# A nanobody interface on urease subunit beta

The target was urease subunit beta, part of the enzyme that hydrolyses urea, and the binder was a nanobody (VHH).

Target sequence: MTVGAYYLYGDEPIEINAGRAKASVTVSNTGDRAIQVGSHYHFFEANRALDFDRNATLGKHLDIPAGTSVRFEPGATREVELTAYAGHQRLVGFSNLTDGGITAEDTRTRALARAVERGFKGARKEGEN

Starting nanobody: QVQLVESGGGLVQPGGSLRLSCAASGFTFDDYAMNWVRQPPGKGLEWVSGIEFLVPIPTYADSVEGRFTIIRDNDKKMVYLQMTSLKTEDTAVYYCAREKPGVQFYGPSGLTVEGQGTQVTVSS

The predicted pose of the binder on its target:
């Protein structure tokens, strides 16, 4: 399966997952329906009812065979392994969403703020516990 | 009632450009990843591109990366696909799709196709 790339728009690409290719998070499904997340879905944006250290998952996906998925049953808690997107893939900002250009840090800060504002469990604004 | 209405297709020569549009209604558009899928003649559905909703980061199938650009406009509830450097292999009916409830992965089995699609034909 071919996976799309994340990249940062700006004068230079920025590696936001450099040196940290893997992460492990404990995920609790606080909702009342099963939630299935695919191998290459950006885990940071997984369903808001999934409660986990969401900040740690920016730029990462499930470390499972391509084209497979993990299913989170209602009320279940399980640990999953995550990995950064392959090789030259990078998380990027969006030139058509800003007039000035975006650094990787600005993109991260905005993503975290949106996740908190929209009730994505386990998200915290940049610099908060 | 969920509605996704695709438009902007047509006949174009190889190397040409088209911009597809998708008008969405009947659901909370801002809360869904939006996608384009296509069906080439005599073949099944093929995922083309997706755009996420918290960070509207585009993703692309290898076959279109560098040539296509997906864009979303949450105020207008629109998704666009800007296609350039078109090839005959890009000939297909193009559908806009949202993710199925509780299913989050890129691929036709995780998406709901609800519109009639728009025909793109790339031919000399």
């Amino acid at each position: 399966m071919t996976v799309g790339a994340y990249y940062l728009y700006g004068d230079e690409p920025i590696e936001i997952n450099a040196g940290r290719a893997k992460a492990s998070v404990t995920v609790s499904n606080t909702g009342d329906r099963a939630i299935q997340v695919g191998s290459h879905y950006h885990f940071f944006e997984a369903n808001r009812a999934l409660d986990f250290d969401r900040n740690a998952t920016l730029g990462k996906h499930l470390d499972i065979p391509a084209g497979t998925s993990v299913r989170f049953e209602p009320g279940a808690t399980r640990e999953v392994e995550l990995t950064a997107y392959a090789g030259h893939q990078r998380l990027v900002g969006f030139s058509n969403l800003t007039d000035g250009g975006i650094t990787a840090e600005d993109t991260r800060t905005r993503a975290l703020a949106r996740a908190v504002e929209r009730g994505f469990k386990g998200a915290r604004k940049e610099g908060e516990n | 009632q969920v509605q996704l209405v695709e438009s902007g297709g047509g006949l174009v020569q190889p190397g040409g450009s088209l911009r597809l549009s998708c008008a969405a209604s009947g659901f909370t558009f801002d809360d869904y990843a939006m996608n384009w899928v296509r069906q080439p003649p005599g073949k099944g559905l093929e995922w083309v591109s997706g755009i996420e909703f918290l960070v509207p980061i585009p993703t692309y199938a290898d076959s279109v990366e560098g040539r296509f650009t997906i864009i979303r406009d949450n105020d207008k509830k629109m998704v666009y696909l800007q296609m350039t450097s078109l090839k005959t292999e890009d000939t297909a009916v193009y559908y806009c799709a949202r993710e199925k409830p509780g299913v989050q992965f890129y691929g036709p089995s995780g998406l709901t196709v609800e519109g009639q699609g728009t025909q793109v034909t790339v031919s000399s």

Residues are numbered sequentially along each chain, without an antibody numbering scheme. The site centred on a target loop running from His40 to Arg48, which mixed aromatic and charged side chains. It also took in a strand from Ile35 to Gly38, helical residues including Phe94, Arg114, Ala115 and Arg118, and the loop residue Phe120.

All structures and binding effects described here were predicted by computation, and none was measured. In each round, a script mutated the best design so far, called the current lead, and the variant was compared with that lead.

## CDR2 beside target Phe44 and Phe120

Round 1 introduced L54N, and the modelled interface deteriorated. Binder Leu54, in the second binding loop (CDR2), had nestled among target Phe44, Glu45, Arg114, Ala115, Arg118 and Phe120, with backbone hydrogen bonds to Glu45 and Arg114. The variant could not be placed reliably on the target. A small polar amide was probably a poor substitute for leucine among aromatic rings and the hydrocarbon stems of charged residues.

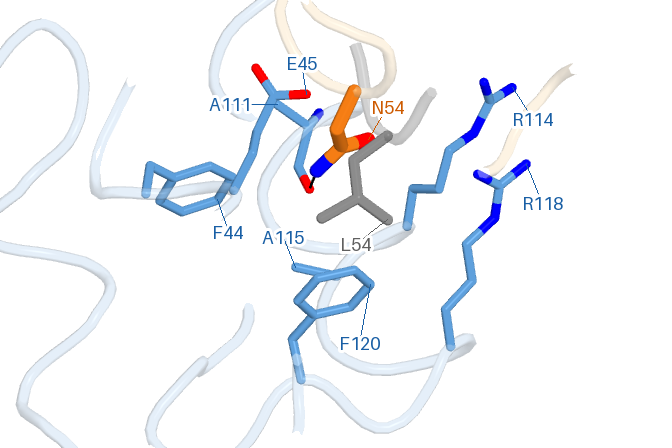
L54N is shown with the old side chain in gray, the new one in orange and target residues, including Phe44, Glu45, Arg114 and Phe120, in blue. Dashes in these pictures mark polar contacts in a single prediction; some don't hold up in repeat predictions, and the text doesn't count them.

With L54H in round 2, the modelled interface also deteriorated. No dependable binding geometry emerged to compare with leucine's. Histidine is flat and polar, and may have matched this recess in neither shape nor chemistry.

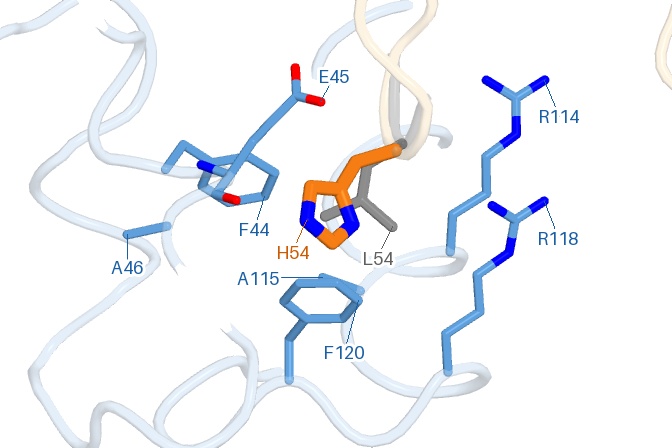
L54H is overlaid on the earlier design's pose, near target Phe44, Glu45, Arg118 and Phe120.

## CDR3 along the target strand, and CDR2 near Phe94

Round 3 combined Q104D and F105P, and the modelled interface deteriorated. In CDR3, binder Gln104 had paired its backbone with target Gln36 and Gly38 and hydrogen bonded to Tyr41 and the backbone of Glu45 and Asn47. Binder Phe105 had rested against target Gly38. The variant's position was uncertain. Proline could have distorted the backbone pairing, and aspartate is shorter than glutamine and charged, but their effects could not be separated.

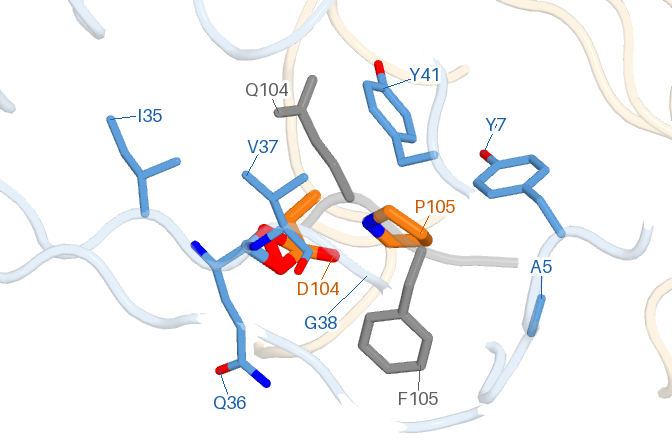
Q104D and F105P are shown with target residues including Gln36, Val37, Gly38 and Tyr41.

Pairing I57T with F105R in round 4 made the modelled interface deteriorate. Binder Ile57, in CDR2, had leaned on target Tyr6 and Phe94, while Phe105 covered target Gly38. Both mutations put a more polar side chain at a nonpolar contact, so either could have been responsible, and the model offered no trustworthy arrangement to tell them apart.

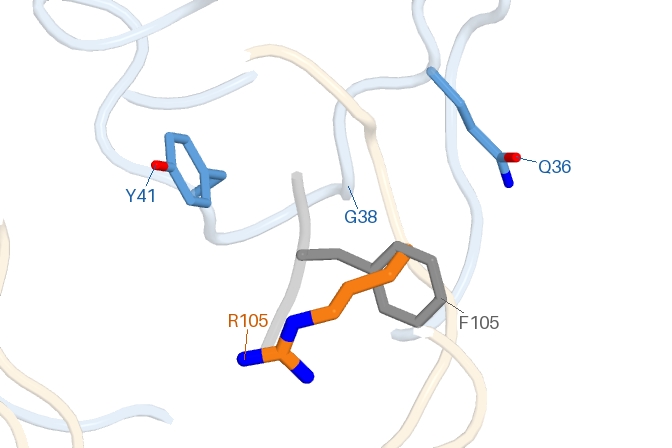
F105R is superimposed on the earlier design's pose beside target Gln36, Gly38 and Tyr41.

## CDR1 and CDR3 around target Tyr41

After D31N and A33Y in round 5, both in CDR1, the modelled interface deteriorated. Binder Asp31 had formed a salt bridge with target Arg48, and binder Ala33 had only grazed target Tyr41. The new contacts were unresolved. Asparagine removed the charge needed for the bridge and tyrosine added considerable bulk, and either change might have mattered.

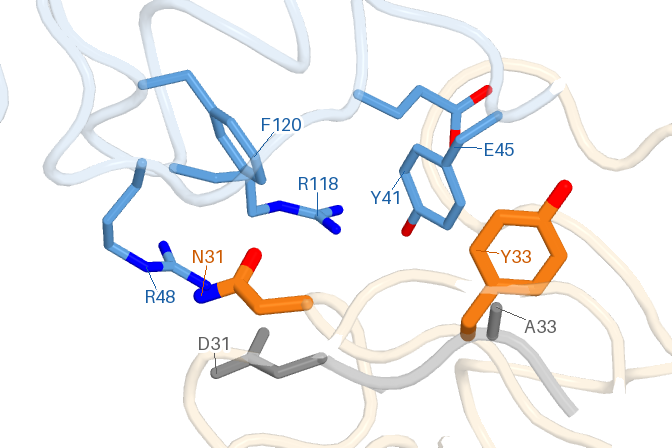
D31N and A33Y appear with target residues including Tyr41, Glu45 and Arg48.

Round 6 tested F105G alone, and the modelled interface deteriorated. The ring that had lain against target Gly38 was gone, and the nanobody had no well-defined placement. A target glycine leaves its backbone exposed for a flat ring to cover, so losing that cover was a plausible cause, as was extra flexibility in CDR3.

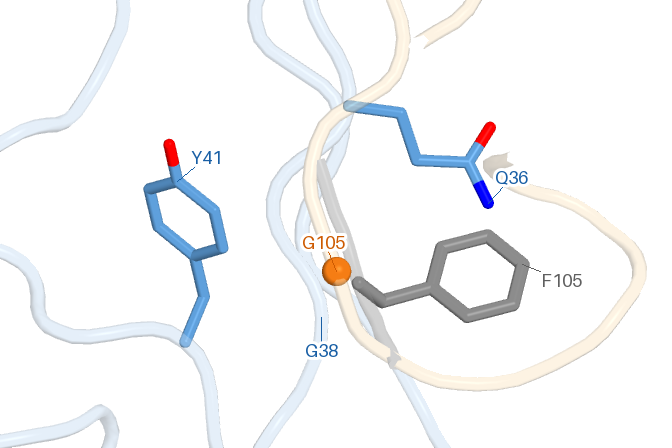
F105G is shown beside target Gln36, Gly38 and Tyr41.

Q104Y followed in round 7, where the modelled interface again deteriorated. Binder Gln104 had fitted against target Tyr41, Ala46 and Asn47. A large, rigid ring may have been hard to accommodate there, although the predicted complex was too uncertain to show a clash.

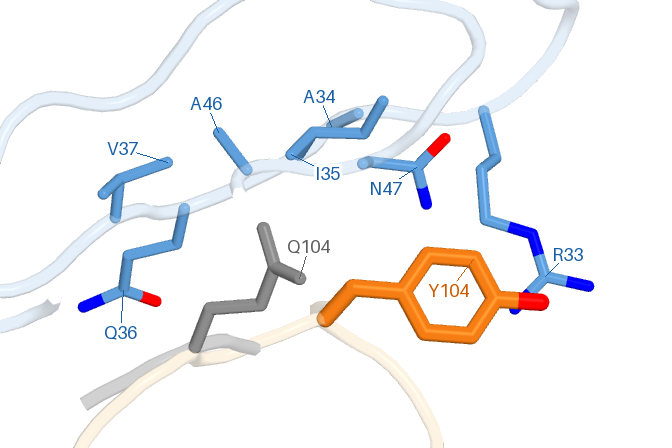
Q104Y is laid onto the earlier design's pose near target Ile35, Gln36, Ala46 and Asn47.

## CDR1 and CDR2 across the central loop and helices

In round 8, L54W caused the modelled interface to deteriorate. Leucine's fit between target Phe44, Phe120 and the Arg114 helix gave way to an ill-defined complex. Tryptophan is also hydrophobic, which suggested that size and shape mattered at binder position 54 along with nonpolar character.

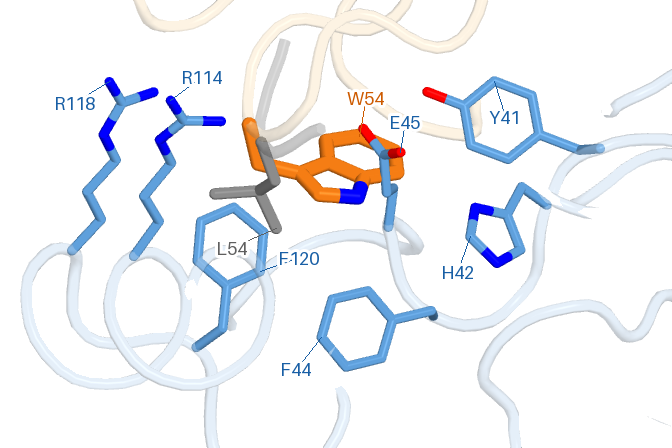
L54W is overlaid on the earlier design's pose among target residues including Phe44, Glu45, Arg114 and Phe120.

Round 9 made the single mutation A33M, and the modelled interface deteriorated. Binder Ala33 had made only glancing contact with target Tyr41, and lengthening it yielded no credible bound structure. Together with the tyrosine variant in round 5, this hinted that there was little spare room here despite the light contact.

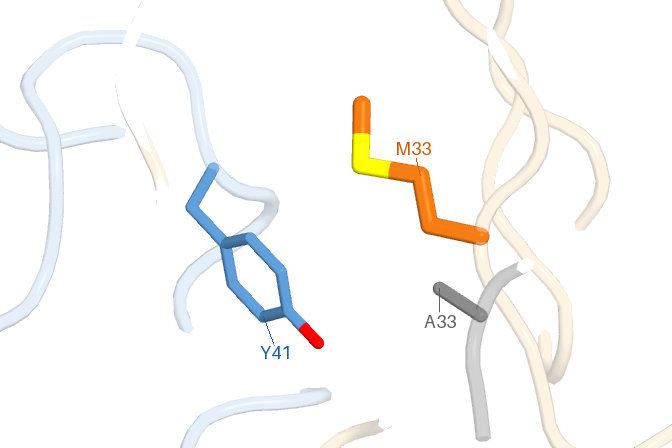
A33M is shown next to target Tyr41.

When round 10 brought D31F and L54Y together, the modelled interface deteriorated. The pair removed the binder's charged partner for target Arg48 and put a bulky ring where leucine had met target Phe44 and Phe120. Where the new rings settled could not be established. The earlier results at position 54 made tyrosine a likely contributor, without clearing D31F.

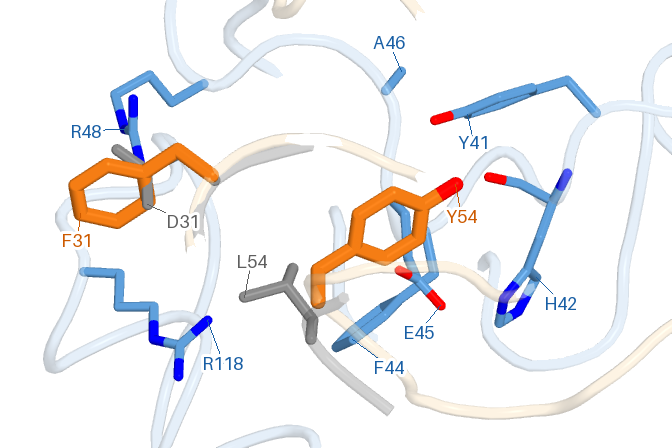
D31F and L54Y are superimposed on the earlier design's pose near target Phe44, Glu45, Arg48 and Arg118.

Round 11 paired V55D with T59F, and the modelled interface deteriorated. Binder Val55, in CDR2, had touched target Phe94 and Ala111, while Thr59, just past that loop, had brushed target Gly4. The variant's orientation remained in doubt. Placing a carboxylate against nonpolar residues is generally costly, but the added bulk at position 59 could also have contributed.

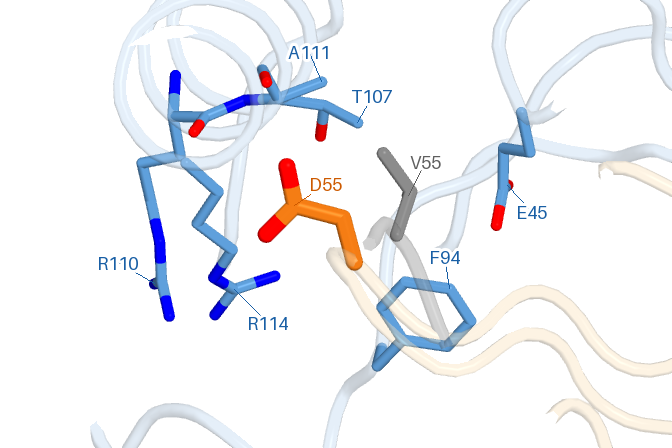
V55D is laid onto the earlier design's pose near target Phe94, Thr107, Ala111 and Arg114.

With L54Q in round 12, the modelled interface deteriorated once more. No reliable contacts replaced those of leucine around target Phe44, Ala115 and Phe120. Glutamine's greater reach than asparagine did not rescue the fit, consistent with a recess that preferred a compact, branched hydrocarbon.

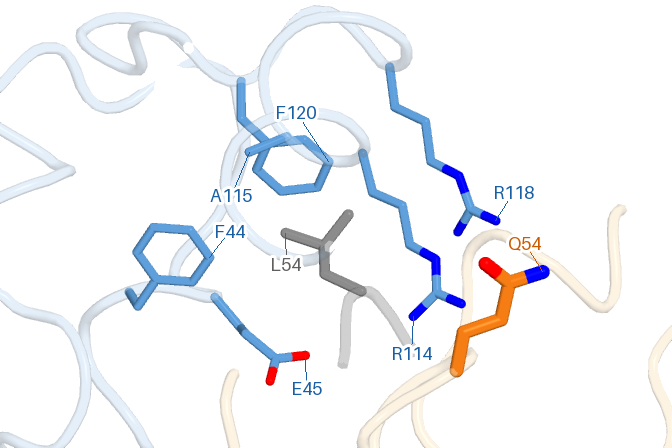
L54Q is overlaid on the earlier design's pose beside target Phe44, Arg114, Ala115 and Phe120.

D31G and F53R were combined in round 13, and the modelled interface deteriorated. Binder Phe53, in CDR2, had lain against target Phe120 and made a backbone hydrogen bond to Glu45. The mutations removed both that ring and the charge facing target Arg48, and no convincing complex was predicted. Neither could be blamed alone.

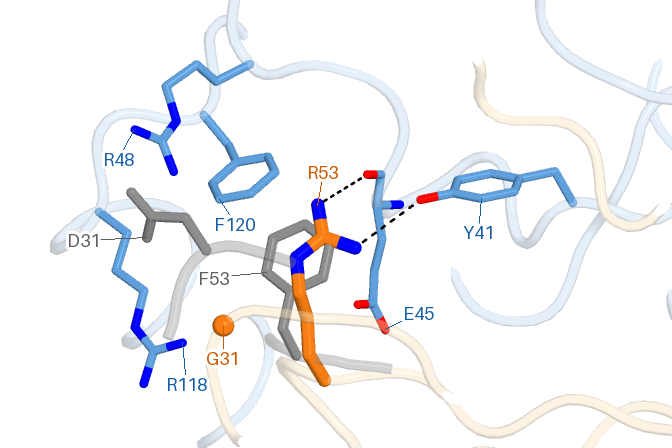
D31G and F53R are shown with target residues including Glu45, Arg48, Arg118 and Phe120.

## CDR3 at target Gln36

Round 14 introduced Q104I, which left the modelled interface about level. Binder Ile104 touched target Gln36 but made none of glutamine's hydrogen bonds. The nanobody shifted, bringing its Ile57 against target Tyr85. Meanwhile binder Asp31 lost its salt bridge to target Arg48, Glu52 its hydrogen bond to target His42, and Leu54 its contact with target Ala115.

Glutamine's polar network therefore appeared replaceable, and the difficulty with tyrosine had more likely been one of size or shape. Q104I was not kept, so the starting design remained the current lead.

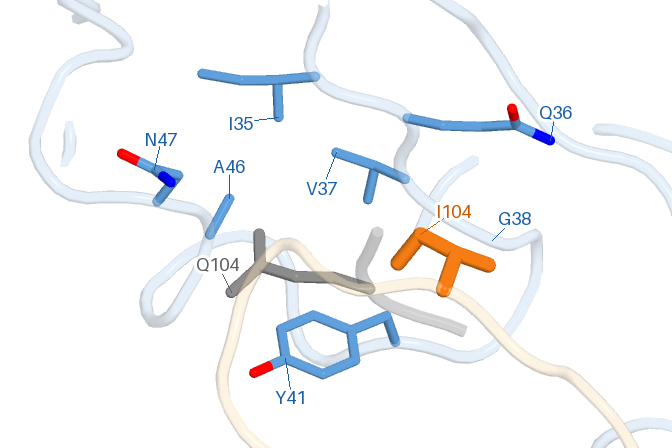
Q104I appears with target residues including Gln36, Gly38, Tyr41 and Asn47.

## CDR2 near target Val92 and Glu45

Round 15 introduced P58E, and the modelled interface improved. Binder Pro58, at the end of CDR2, had scarcely reached target Ala5, whereas glutamate lay against target Val92. No salt bridge appeared, and this modest contact did not clearly explain the gain. Releasing proline's backbone constraint may have helped the loop settle. The variant became the current lead.

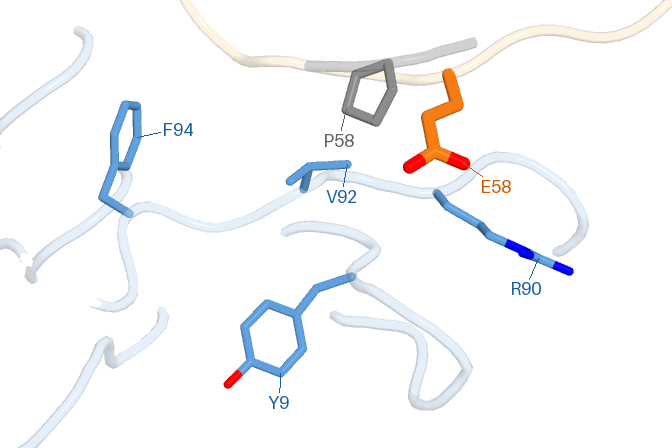
P58E is shown with target Tyr9, Arg90, Val92 and Phe94.

With E52R and F53M added in round 16, the modelled interface improved greatly. Binder Glu52 had sat against target His42 and Glu45, placing like charges close together. Arg52 instead formed a salt bridge with target Glu45 and a hydrogen bond to Tyr41. Binder Met53 preserved phenylalanine's contacts with target Glu45 and Phe120 and added a backbone hydrogen bond to Arg118.

The nanobody also moved. Its Pro56 met target Thr107, Phe105 reached target Val37, and Pro101 gained a backbone hydrogen bond to target Asn47. Binder Ile57 left target His42, and Gln104 lost its hydrogen bonds to target Tyr41 and the Glu45 backbone. Turning repulsion into attraction was a plausible explanation, but this round could not divide the credit between the mutations. Both were carried forward with P58E.

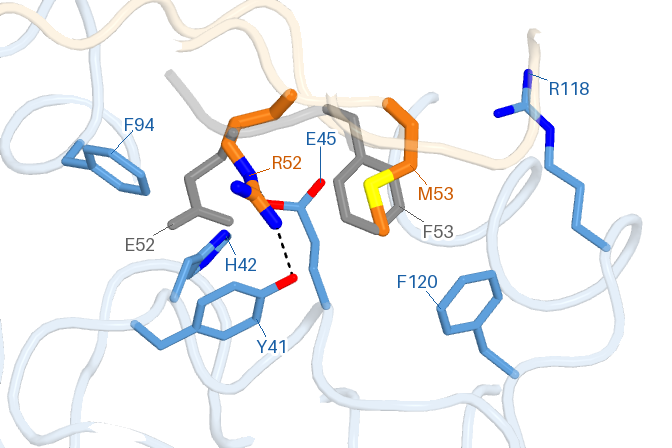
E52R and F53M are shown with target residues including Tyr41, Glu45, Arg118 and Phe120.

## CDR3 beside target Arg33 and Ile35

G102Y came in round 17, and the modelled interface improved. Binder Gly102 had offered only a backbone-to-backbone hydrogen bond with target Gln36. Tyrosine retained it and added contact with target Arg33 and Ile35, whose hydrocarbon surfaces probably suited the ring. Elsewhere, binder Trp47, Arg52 and Val55 gained contacts with target Arg90, Phe94 and Leu97, respectively, while Phe105 lost touch with target Val37. G102Y joined the current lead.

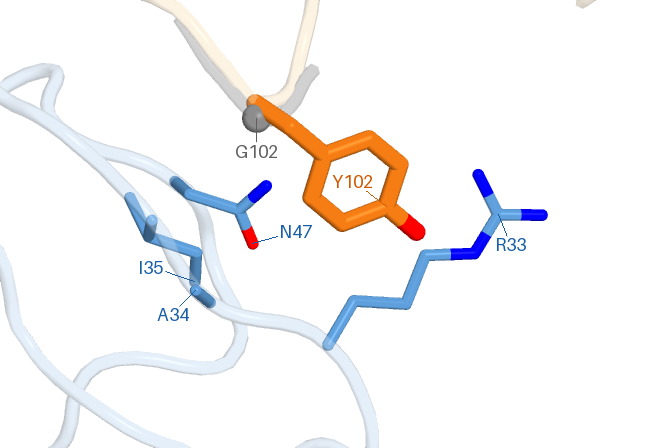
G102Y is shown beside target Arg33, Ala34, Ile35 and Asn47.

## CDR2 facing target Tyr41 and Glu45

Round 18 tested R52H, and the modelled interface deteriorated. Binder His52 touched target Tyr41, His42 and Glu45 and hydrogen bonded to Glu45, but lacked arginine's salt bridge, its hydrogen bond to Tyr41 and its reach to Phe94. Binder Ile57 regained target His42, and Gln104 regained its bond to target Tyr41. However, binder Asp31, Trp47 and Pro56 lost close packing with target Arg48, Arg90 and Thr107, respectively.

Histidine is shorter and usually neutral, so this single mutation supported a role for arginine's charge and length. The current lead kept Arg52.

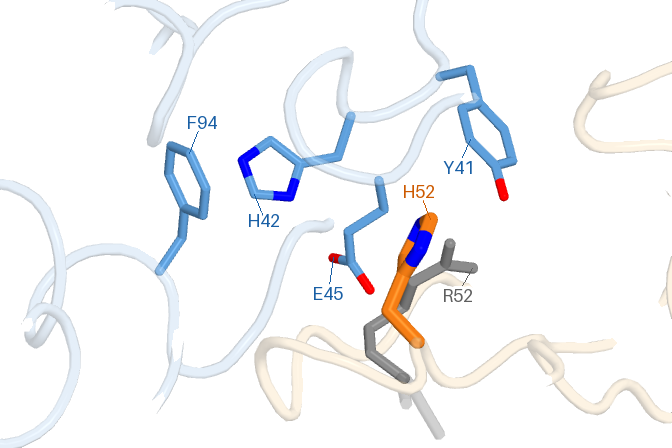
R52H is shown with target Tyr41, His42, Glu45 and Phe94.

## The whole interface

The best design overall came from round 17 and carried E52R, F53M, P58E and G102Y. Its modelled interface was greatly improved over the start and was predicted with confidence.

Final nanobody: QVQLVESGGGLVQPGGSLRLSCAASGFTFDDYAMNWVRQPPGKGLEWVSGIRMLVPIETYADSVEGRFTIIRDNDKKMVYLQMTSLKTEDTAVYYCAREKPYVQFYGPSGLTVEGQGTQVTVSS

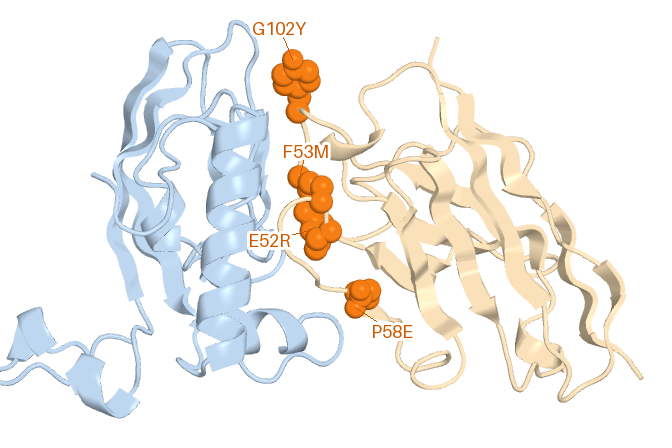
The final complex is shown with the target in pale blue, the binder in pale orange and the side chains changed by E52R, F53M, P58E and G102Y as orange spheres.

The predictions favored a binder that engaged the target's central loop and helices through CDR2. Binder position 52 did best with a long, positive side chain facing target Glu45 and Tyr41, accompanied by methionine at 53 against target Phe120, although methionine's own contribution was never isolated. Position 54 favored leucine over every polar or aromatic replacement tried. Glutamate was preferred to proline at 58, for uncertain reasons.

Along the target strand, the predictions favored CDR3 backbone pairing flanked by aromatic rings, with binder Tyr102 against target Arg33 and Ile35 and binder Phe105 over target Gly38. Position 104 accepted glutamine or isoleucine. Binder Asp31, Val55 and Ile57 remained reasonable defaults on weaker evidence, since each was mutated only in a pair and the Asp31 salt bridge was once lost without net cost.

The binder features that the predictions argued against were polar or oversized residues at 54, added bulk at 33, tyrosine at 104, loss of the ring at 105, and histidine or, probably, a negative charge at 52 opposite target Glu45.